Student: A tryptophan on one of the target's strands catches my eye at this site. The target is a bacterial cupin domain-containing protein, and the binder is a helical minibinder of 77 residues.

Target: MPPKIRQRLFRSRPRLIRGAGRERLTAEHCFIRQLWGLPADRTLSVARARVRPGVITAWHTLDRTCEWYLIFSGTGRVEVGRARPRRVGPGDLVFIPPDTRQRITNVGRRDLVFYCLCQPAFSPSCYHSGERSHPRHKRGDP

Starting binder: NDFLAGLSPEEQERVILLIELAEFMKMVKKFIKKTEKKLKKAKKKGSEEAEDYAEDVEFAKQLLKAFERAEKKVKAQ

Structure prediction before any mutation:
């Protein structure tokens, strides 16, 4: 894979994997813990995600919220929008623009641990399932 | 962990968060450094990738500043 294509995938979009609740999980076998965010900081949230070997997180988007994945340990395959899947490992940083569907798979033999960094801070109201979200949220009223 | 002993649960959470924020900043700084090297090479070659690298660096620096603000807020608690 040429570095040029890898860079463009990095710039496509980030995402928060944590479900609508704080400590509760939307995706099976994905452990999420919020470390920082609302109400203390409206401009940034930080969560740590842990995904067991073989697990694939659910497709989703974050409304008006960009996200970074900071890979701490393990090996993952990130899928962002329509970009080609990218392999990621420790020290890799993935940028995900707002409103872009995404998921990540643990393709290694150890837990995949990464940090989900949202700007602005993650709110449950910004999270939308990847199942063709437009029709499911017909009004989108405030 | 023995260095957390004697701290209230709230103090323990703060200490742990500060340790993890420091680790985040370290990872982002490494990313910036590596990407700035790629940017320099891309500019020298006149590669269109230079714009992508520059954008990556810009966003990463904004993230680093956000971490620094969060660190200050946590310490102020």
């Amino acid at each position: 894979m040429p570095p040029k294509i890898r860079q463009r995938l990095f710039r496509s979009r980030p995402r928060l994997i944590r479900g609508a609740g704080r400590e509760r999980l939307t995706a099976e076998h994905c452990f999420i813990r919020q470390l920082w965010g609302l109400p203390a900081d409206r401009t940034l949230s930080v969560a740590r995600a842990r995904v067991r070997p073989g697990v694939i997180t659910a497709w989703h988007t974050l409304d008006r919220t960009c996200e970074w994945y900071l890979i701490f340990s393990g090996t993952g395959r990130v899928e962002v929008g329509r970009a080609r899947p990218r392999r990621v490992g420790p020290g890799d940083l993935v940028f995900i623009p707002p409103d872009t569907r995404q998921r990540i798979t643990n393709v290694g033999r150890r837990d995949l641990v990464f940090y989900c960094l949202c700007q602005p801070a993650f709110s449950p109201s910004c999270y939308h399932s990847g199942e063709r979200s437009h029709p499911r949220h017909k009004r989108g009223d405030p | 962990n023995d260095f957390l002993a004697g701290l209230s649960p709230e103090e323990q959470e703060r200490v742990i968060l500060l340790i993890e924020l420091a680790e985040f900043m370290k990872m982002v700084k490494k990313f910036i450094k590596k990407t700035e090297k790629k940017l320099k090479k891309a500019k020298k070659k006149g590669s269109e990738e230079a714009e992508d690298y520059a954008e990556d660096v810009e966003f990463a620096k904004q993230l680093l500043k956000a971490f620094e603000r969060a660190e200050k807020k946590v310490k102020a608690q």

How should I read the effects of mutating the binder?

Tutor: As predictions, since both the structures and the changes in binding are computed rather than measured. Each variant is made from the best design so far and compared with it. The starting design has no reliable placement on the target.

Student: What does Val74Pro do, in the binder's third helix?

Tutor: It is predicted to impair binding. Proline tends to disrupt helices, which may be the cause, but neither version is placed well enough for contacts to explain it.

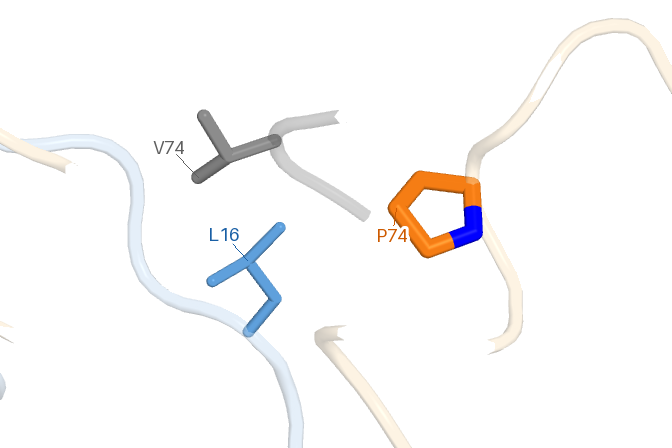
Val74Pro near target Leu16, with the old binder laid onto the new pose, the old side chain gray, the new one orange and target residues blue. The close-ups each come from a single predicted structure, whose polar contacts are dashed; the text goes by what most predictions agree on, which may be fewer bonds.

Student: And Phe24Ala, in the second helix?

Tutor: The calculation disfavors it. An aromatic ring shrinks to a methyl group, but with the pose uncertain before and after, I cannot point to a lost contact.

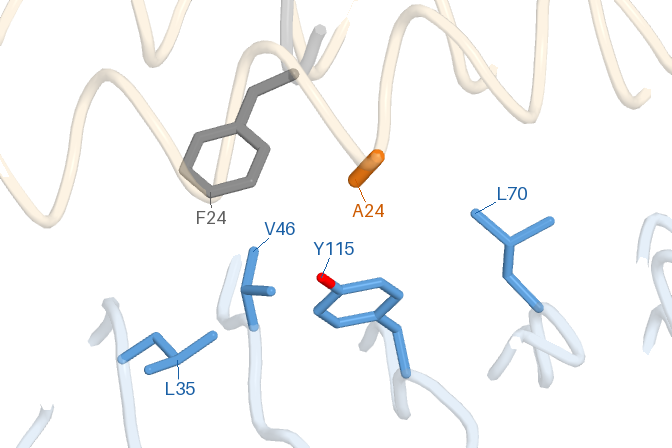
Phe24Ala with target Leu35, Val46, Leu70 and Tyr115.

Student: What about Ala70Pro, in the third helix?

Tutor: That is expected to hurt, so the starting design stays. Again there are no dependable contacts to read. Proline lacks the backbone hydrogen that helical bonding needs, so it may distort this stretch.

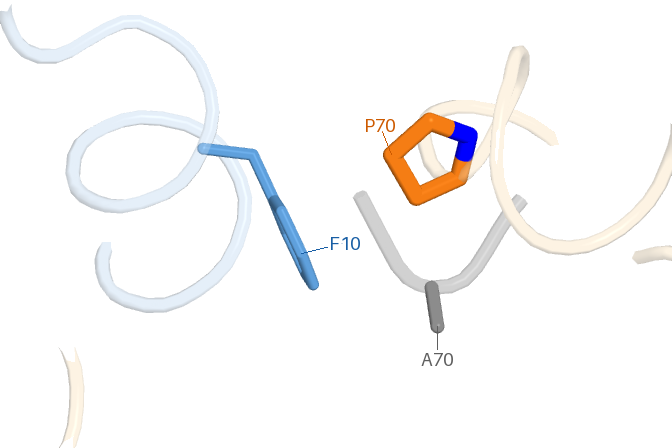
Ala70Pro near target Phe10, with the old binder overlaid on the new pose.

Student: How does Phe24Met fare?

Tutor: It is predicted to improve binding, and this variant becomes the best design so far. The binder now has a credible pose, with Met24 resting against target Val46, Leu70 and Tyr115. Methionine is hydrophobic and flexible, so it plausibly fits where a rigid ring is awkward and alanine is too short.

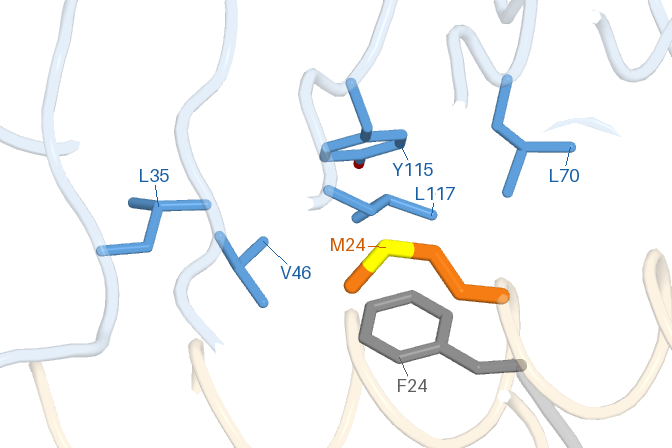
Phe24Met among target Leu35, Val46, Leu70, Tyr115 and Leu117.

Student: With Met24 carried forward, what does Thr35Phe do in the second helix?

Tutor: It is disfavored by the calculation. Thr35 has no consistent contact with the target, yet with phenylalanine the pose becomes uncertain. The contacts do not explain why.

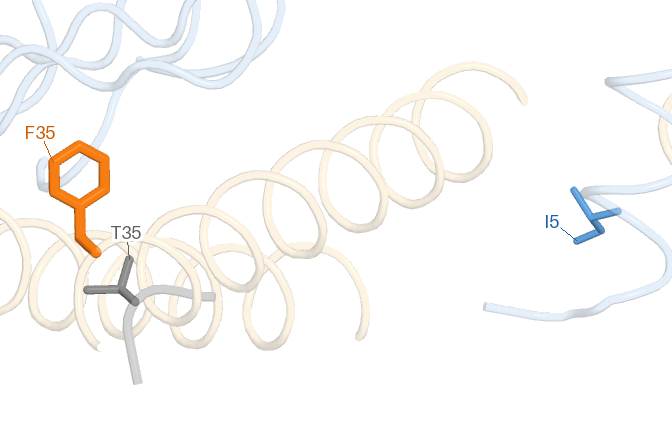
Thr35Phe with target Ile5.

Student: What happens with Glu20Leu, in the same helix?

Tutor: It is predicted to be very damaging. Binder Glu20 forms a salt bridge with target Arg48, hydrogen-bonds to Tyr115 and lies against Ile17 and Tyr115. Leucine can supply neither polar interaction, which probably explains why the variant has no convincing pose.

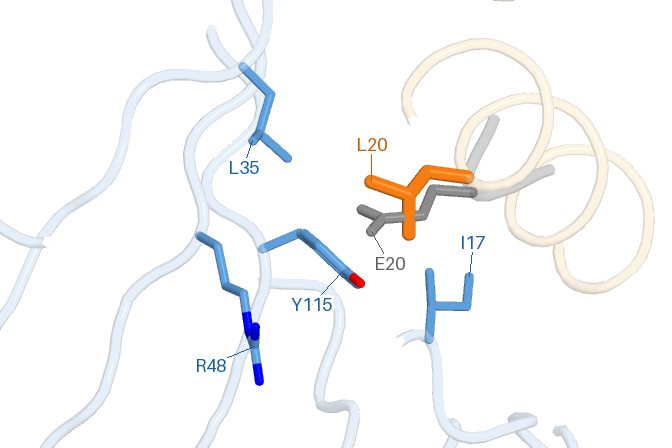
Glu20Leu with target Ile17, Leu35, Arg48 and Tyr115.

Student: And Glu13Phe, earlier in that helix?

Tutor: This mutation is expected to hurt. Glu13 only grazes target Arg33, and with phenylalanine the binder cannot be placed reliably. Losing a negative charge near arginine might matter, but so faint a contact is thin evidence.

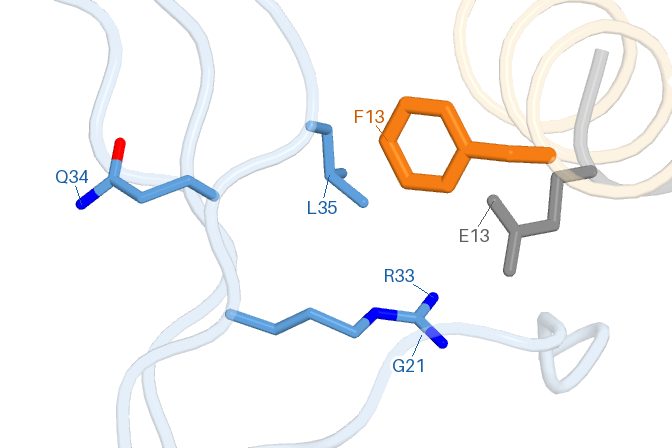
Glu13Phe with target Gly21, Arg33, Gln34 and Leu35.

Student: What about Leu63Asn, in the third helix?

Tutor: The calculation strongly disfavors it. Leu63 nestles against target Trp68, Leu117 and Gln119, while the asparagine variant has no settled pose. A polar amide is probably a poor partner for the tryptophan and leucine surfaces.

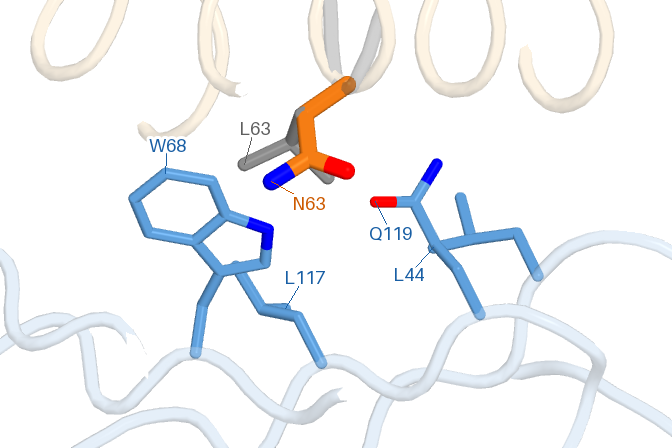
Leu63Asn overlaid on the earlier pose, with target Leu44, Trp68, Leu117 and Gln119.

Student: How does Glu20Lys come out?

Tutor: It is predicted to impair binding severely, and no trustworthy pose remains. Lysine would bring a positive charge to target Arg48, where glutamate makes a salt bridge. Together with the leucine variant, this suggests that the carboxylate's pairing with Arg48 and Tyr115 is what matters.

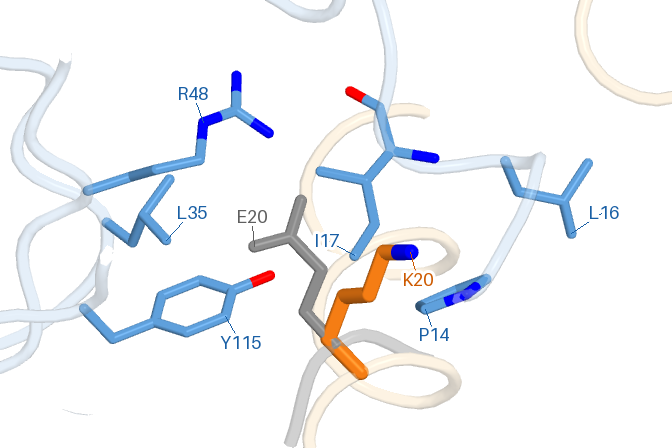
Glu20Lys overlaid on the earlier pose, with target Ile17, Leu35, Arg48 and Tyr115.

Student: What does Ala70Gly do?

Tutor: It is expected to hurt badly. Binder Ala70 sits against target Trp36, a strand tryptophan at this site, and with glycine the placement becomes doubtful. Alanine likely offers both a methyl group for the ring and a steady helix, whereas glycine and proline both tend to destabilize helices.

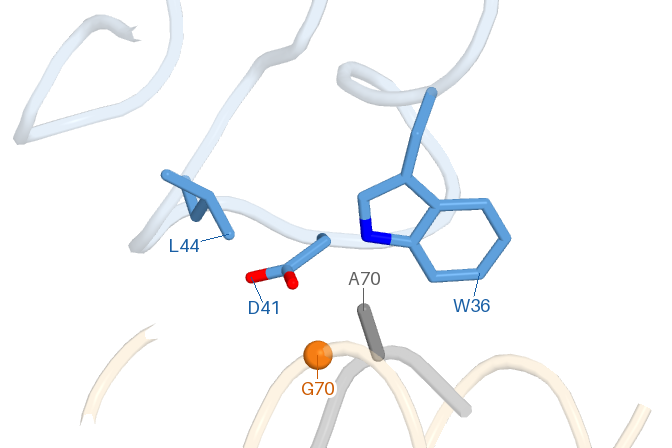
Ala70Gly with target Trp36, Asp41 and Leu44.

Student: And its neighbor, Arg69Met?

Tutor: That is predicted to be highly damaging. Arg69 merely brushes target Thr43, yet the methionine variant loses its clear pose. The contact cannot account for so large an effect, though the change in charge might contribute.

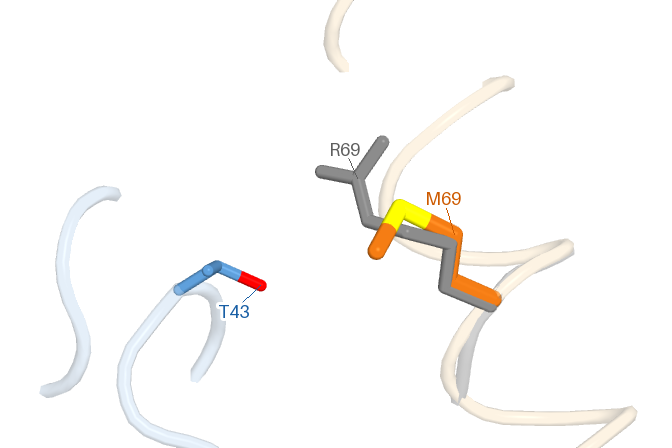
Arg69Met overlaid on the earlier pose, with target Thr43.

Student: How about Leu63Phe?

Tutor: It is heavily disfavored by the calculation. Leucine's fit against target Trp68, Leu117 and Gln119 gives way to an uncertain pose. Since both asparagine and phenylalanine fare poorly, I infer that this spot needs a particular size and shape as well as hydrophobicity.

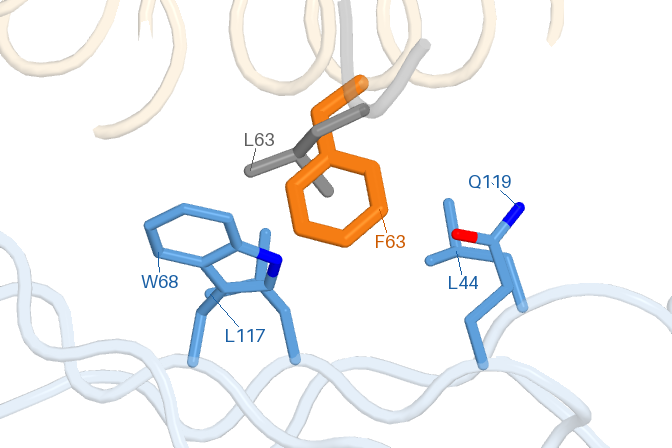
Leu63Phe with target Leu44, Trp68, Leu117 and Gln119.

Student: What happens with Ala66Glu, a turn along the helix?

Tutor: It is predicted to impair binding greatly. Ala66 touches target Leu44, and the glutamate variant has no dependable placement. A longer, charged side chain probably crowds this nonpolar contact and is costly to bury.

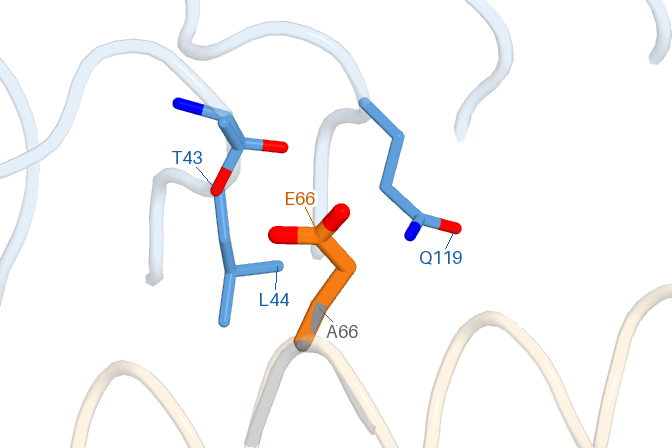
Ala66Glu overlaid on the earlier pose, with target Thr43, Leu44 and Gln119.

Student: What about Phe31Tyr, in the second helix?

Tutor: The calculation favors it, so Tyr31 joins Met24 in the best design so far. Either ring lies against target Leu93, but the pose shifts: binder Val28 now meets target Leu70, and binder Lys73 meets target Asp41. The added hydroxyl shows no hydrogen bond to the target, so the benefit may come from this repositioning.

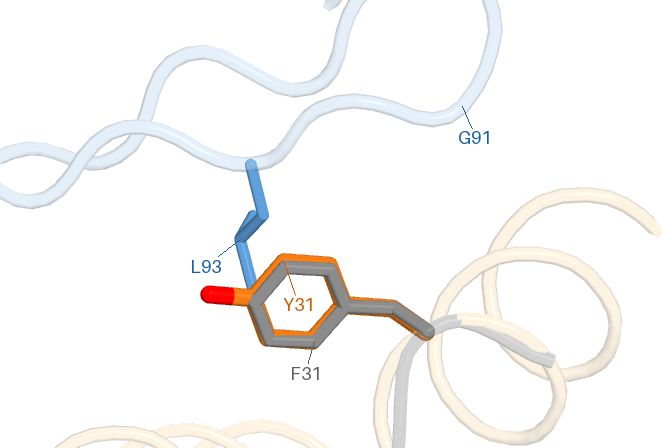
Phe31Tyr with target Gly91 and Leu93, the old binder overlaid on the new pose.

Student: And Lys26Phe, in that same helix?

Tutor: It is predicted to be tolerated, leaving binding about the same, and is not carried forward. The pose shifts, but neither side chain keeps a contact with the target, which may be why the swap matters so little.

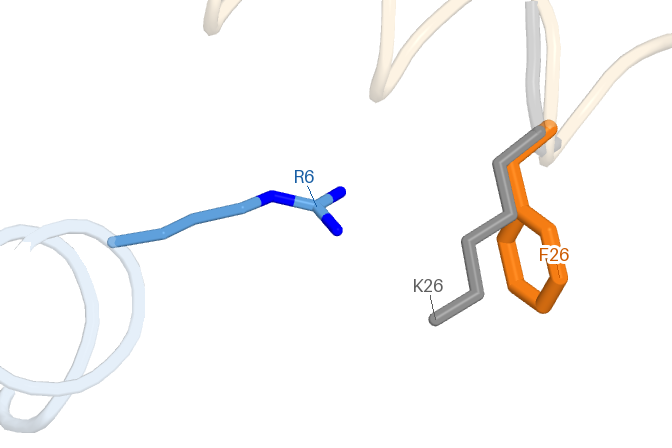
Lys26Phe with target Arg6.

Student: What does Phe67Leu do, in the third helix?

Tutor: It is expected to help greatly, and it is kept. Phe67 touches target Leu44 and Leu117, whereas leucine retains only Leu117. Nearby, binder Phe59 trades its packing against target Trp68 for a backbone hydrogen bond to it. Binder Gln62 also settles against Trp68 and hydrogen-bonds to target Gln119. The smaller side chain may let the helix seat better, so that its neighbors gain more than it loses.

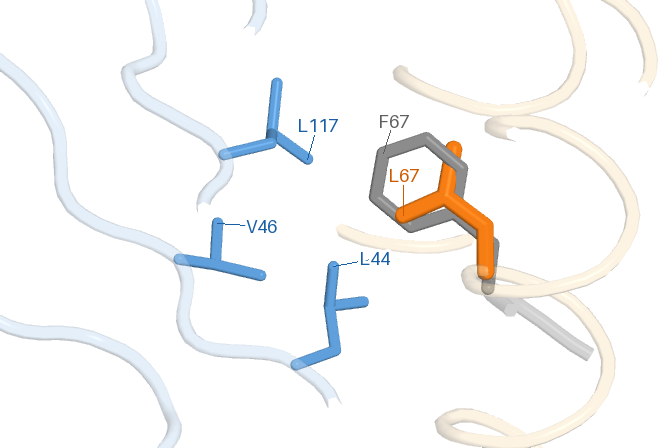
Phe67Leu with target Leu44, Val46 and Leu117.

Student: Which design is best overall?

Tutor: The one carrying Phe24Met, Phe31Tyr and Phe67Leu. It is predicted to bind far better than the start, and its interface is modelled with confidence.

Its sequence: NDFLAGLSPEEQERVILLIELAEMMKMVKKYIKKTEKKLKKAKKKGSEEAEDYAEDVEFAKQLLKALERAEKKVKAQ

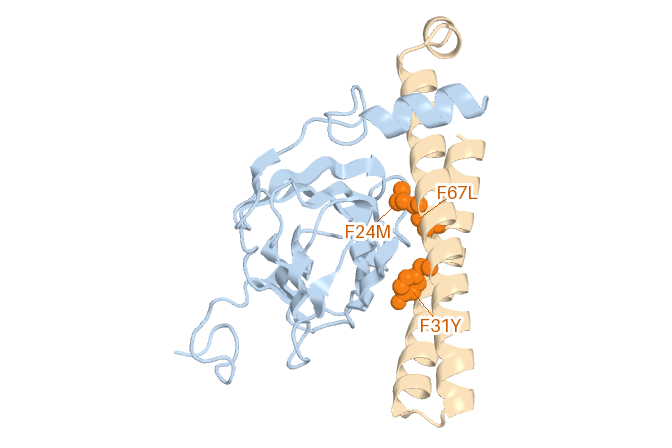
The whole final complex, with the target pale blue, the binder pale orange and the side chains of Met24, Tyr31 and Leu67 as orange spheres.

Student: So what does this target want from a binder?

Tutor: The predictions favor well-fitted hydrophobic side chains along the second and third helices, with a few specific polar partners. On the second helix, that means glutamate at 20 for target Arg48 and Tyr115, flexible methionine at 24 for Val46, Leu70 and Tyr115, and tyrosine at 31 beside Asp92 and Leu93.

On the third helix, they favor leucine at 63 against target Trp68, Leu93 and Leu117, leucine at 67 against Leu117, and alanines at 66 and 70 against Leu44 and Trp36, respectively. Binder Gln62 adds its hydrogen bond to target Gln119, and binder Lys73 a salt bridge with target Asp41, though no variant tests either position.

The predictions argue against losing the acid at 20, shrinking 24 to alanine, putting polar groups at 63 or 66, and placing proline or glycine in the third helix. They also favor keeping Glu13, Thr35 and Arg69, however little these touch the target. More bulk is no sure gain: at 24, 63 and 67, the calculation prefers methionine or leucine to phenylalanine.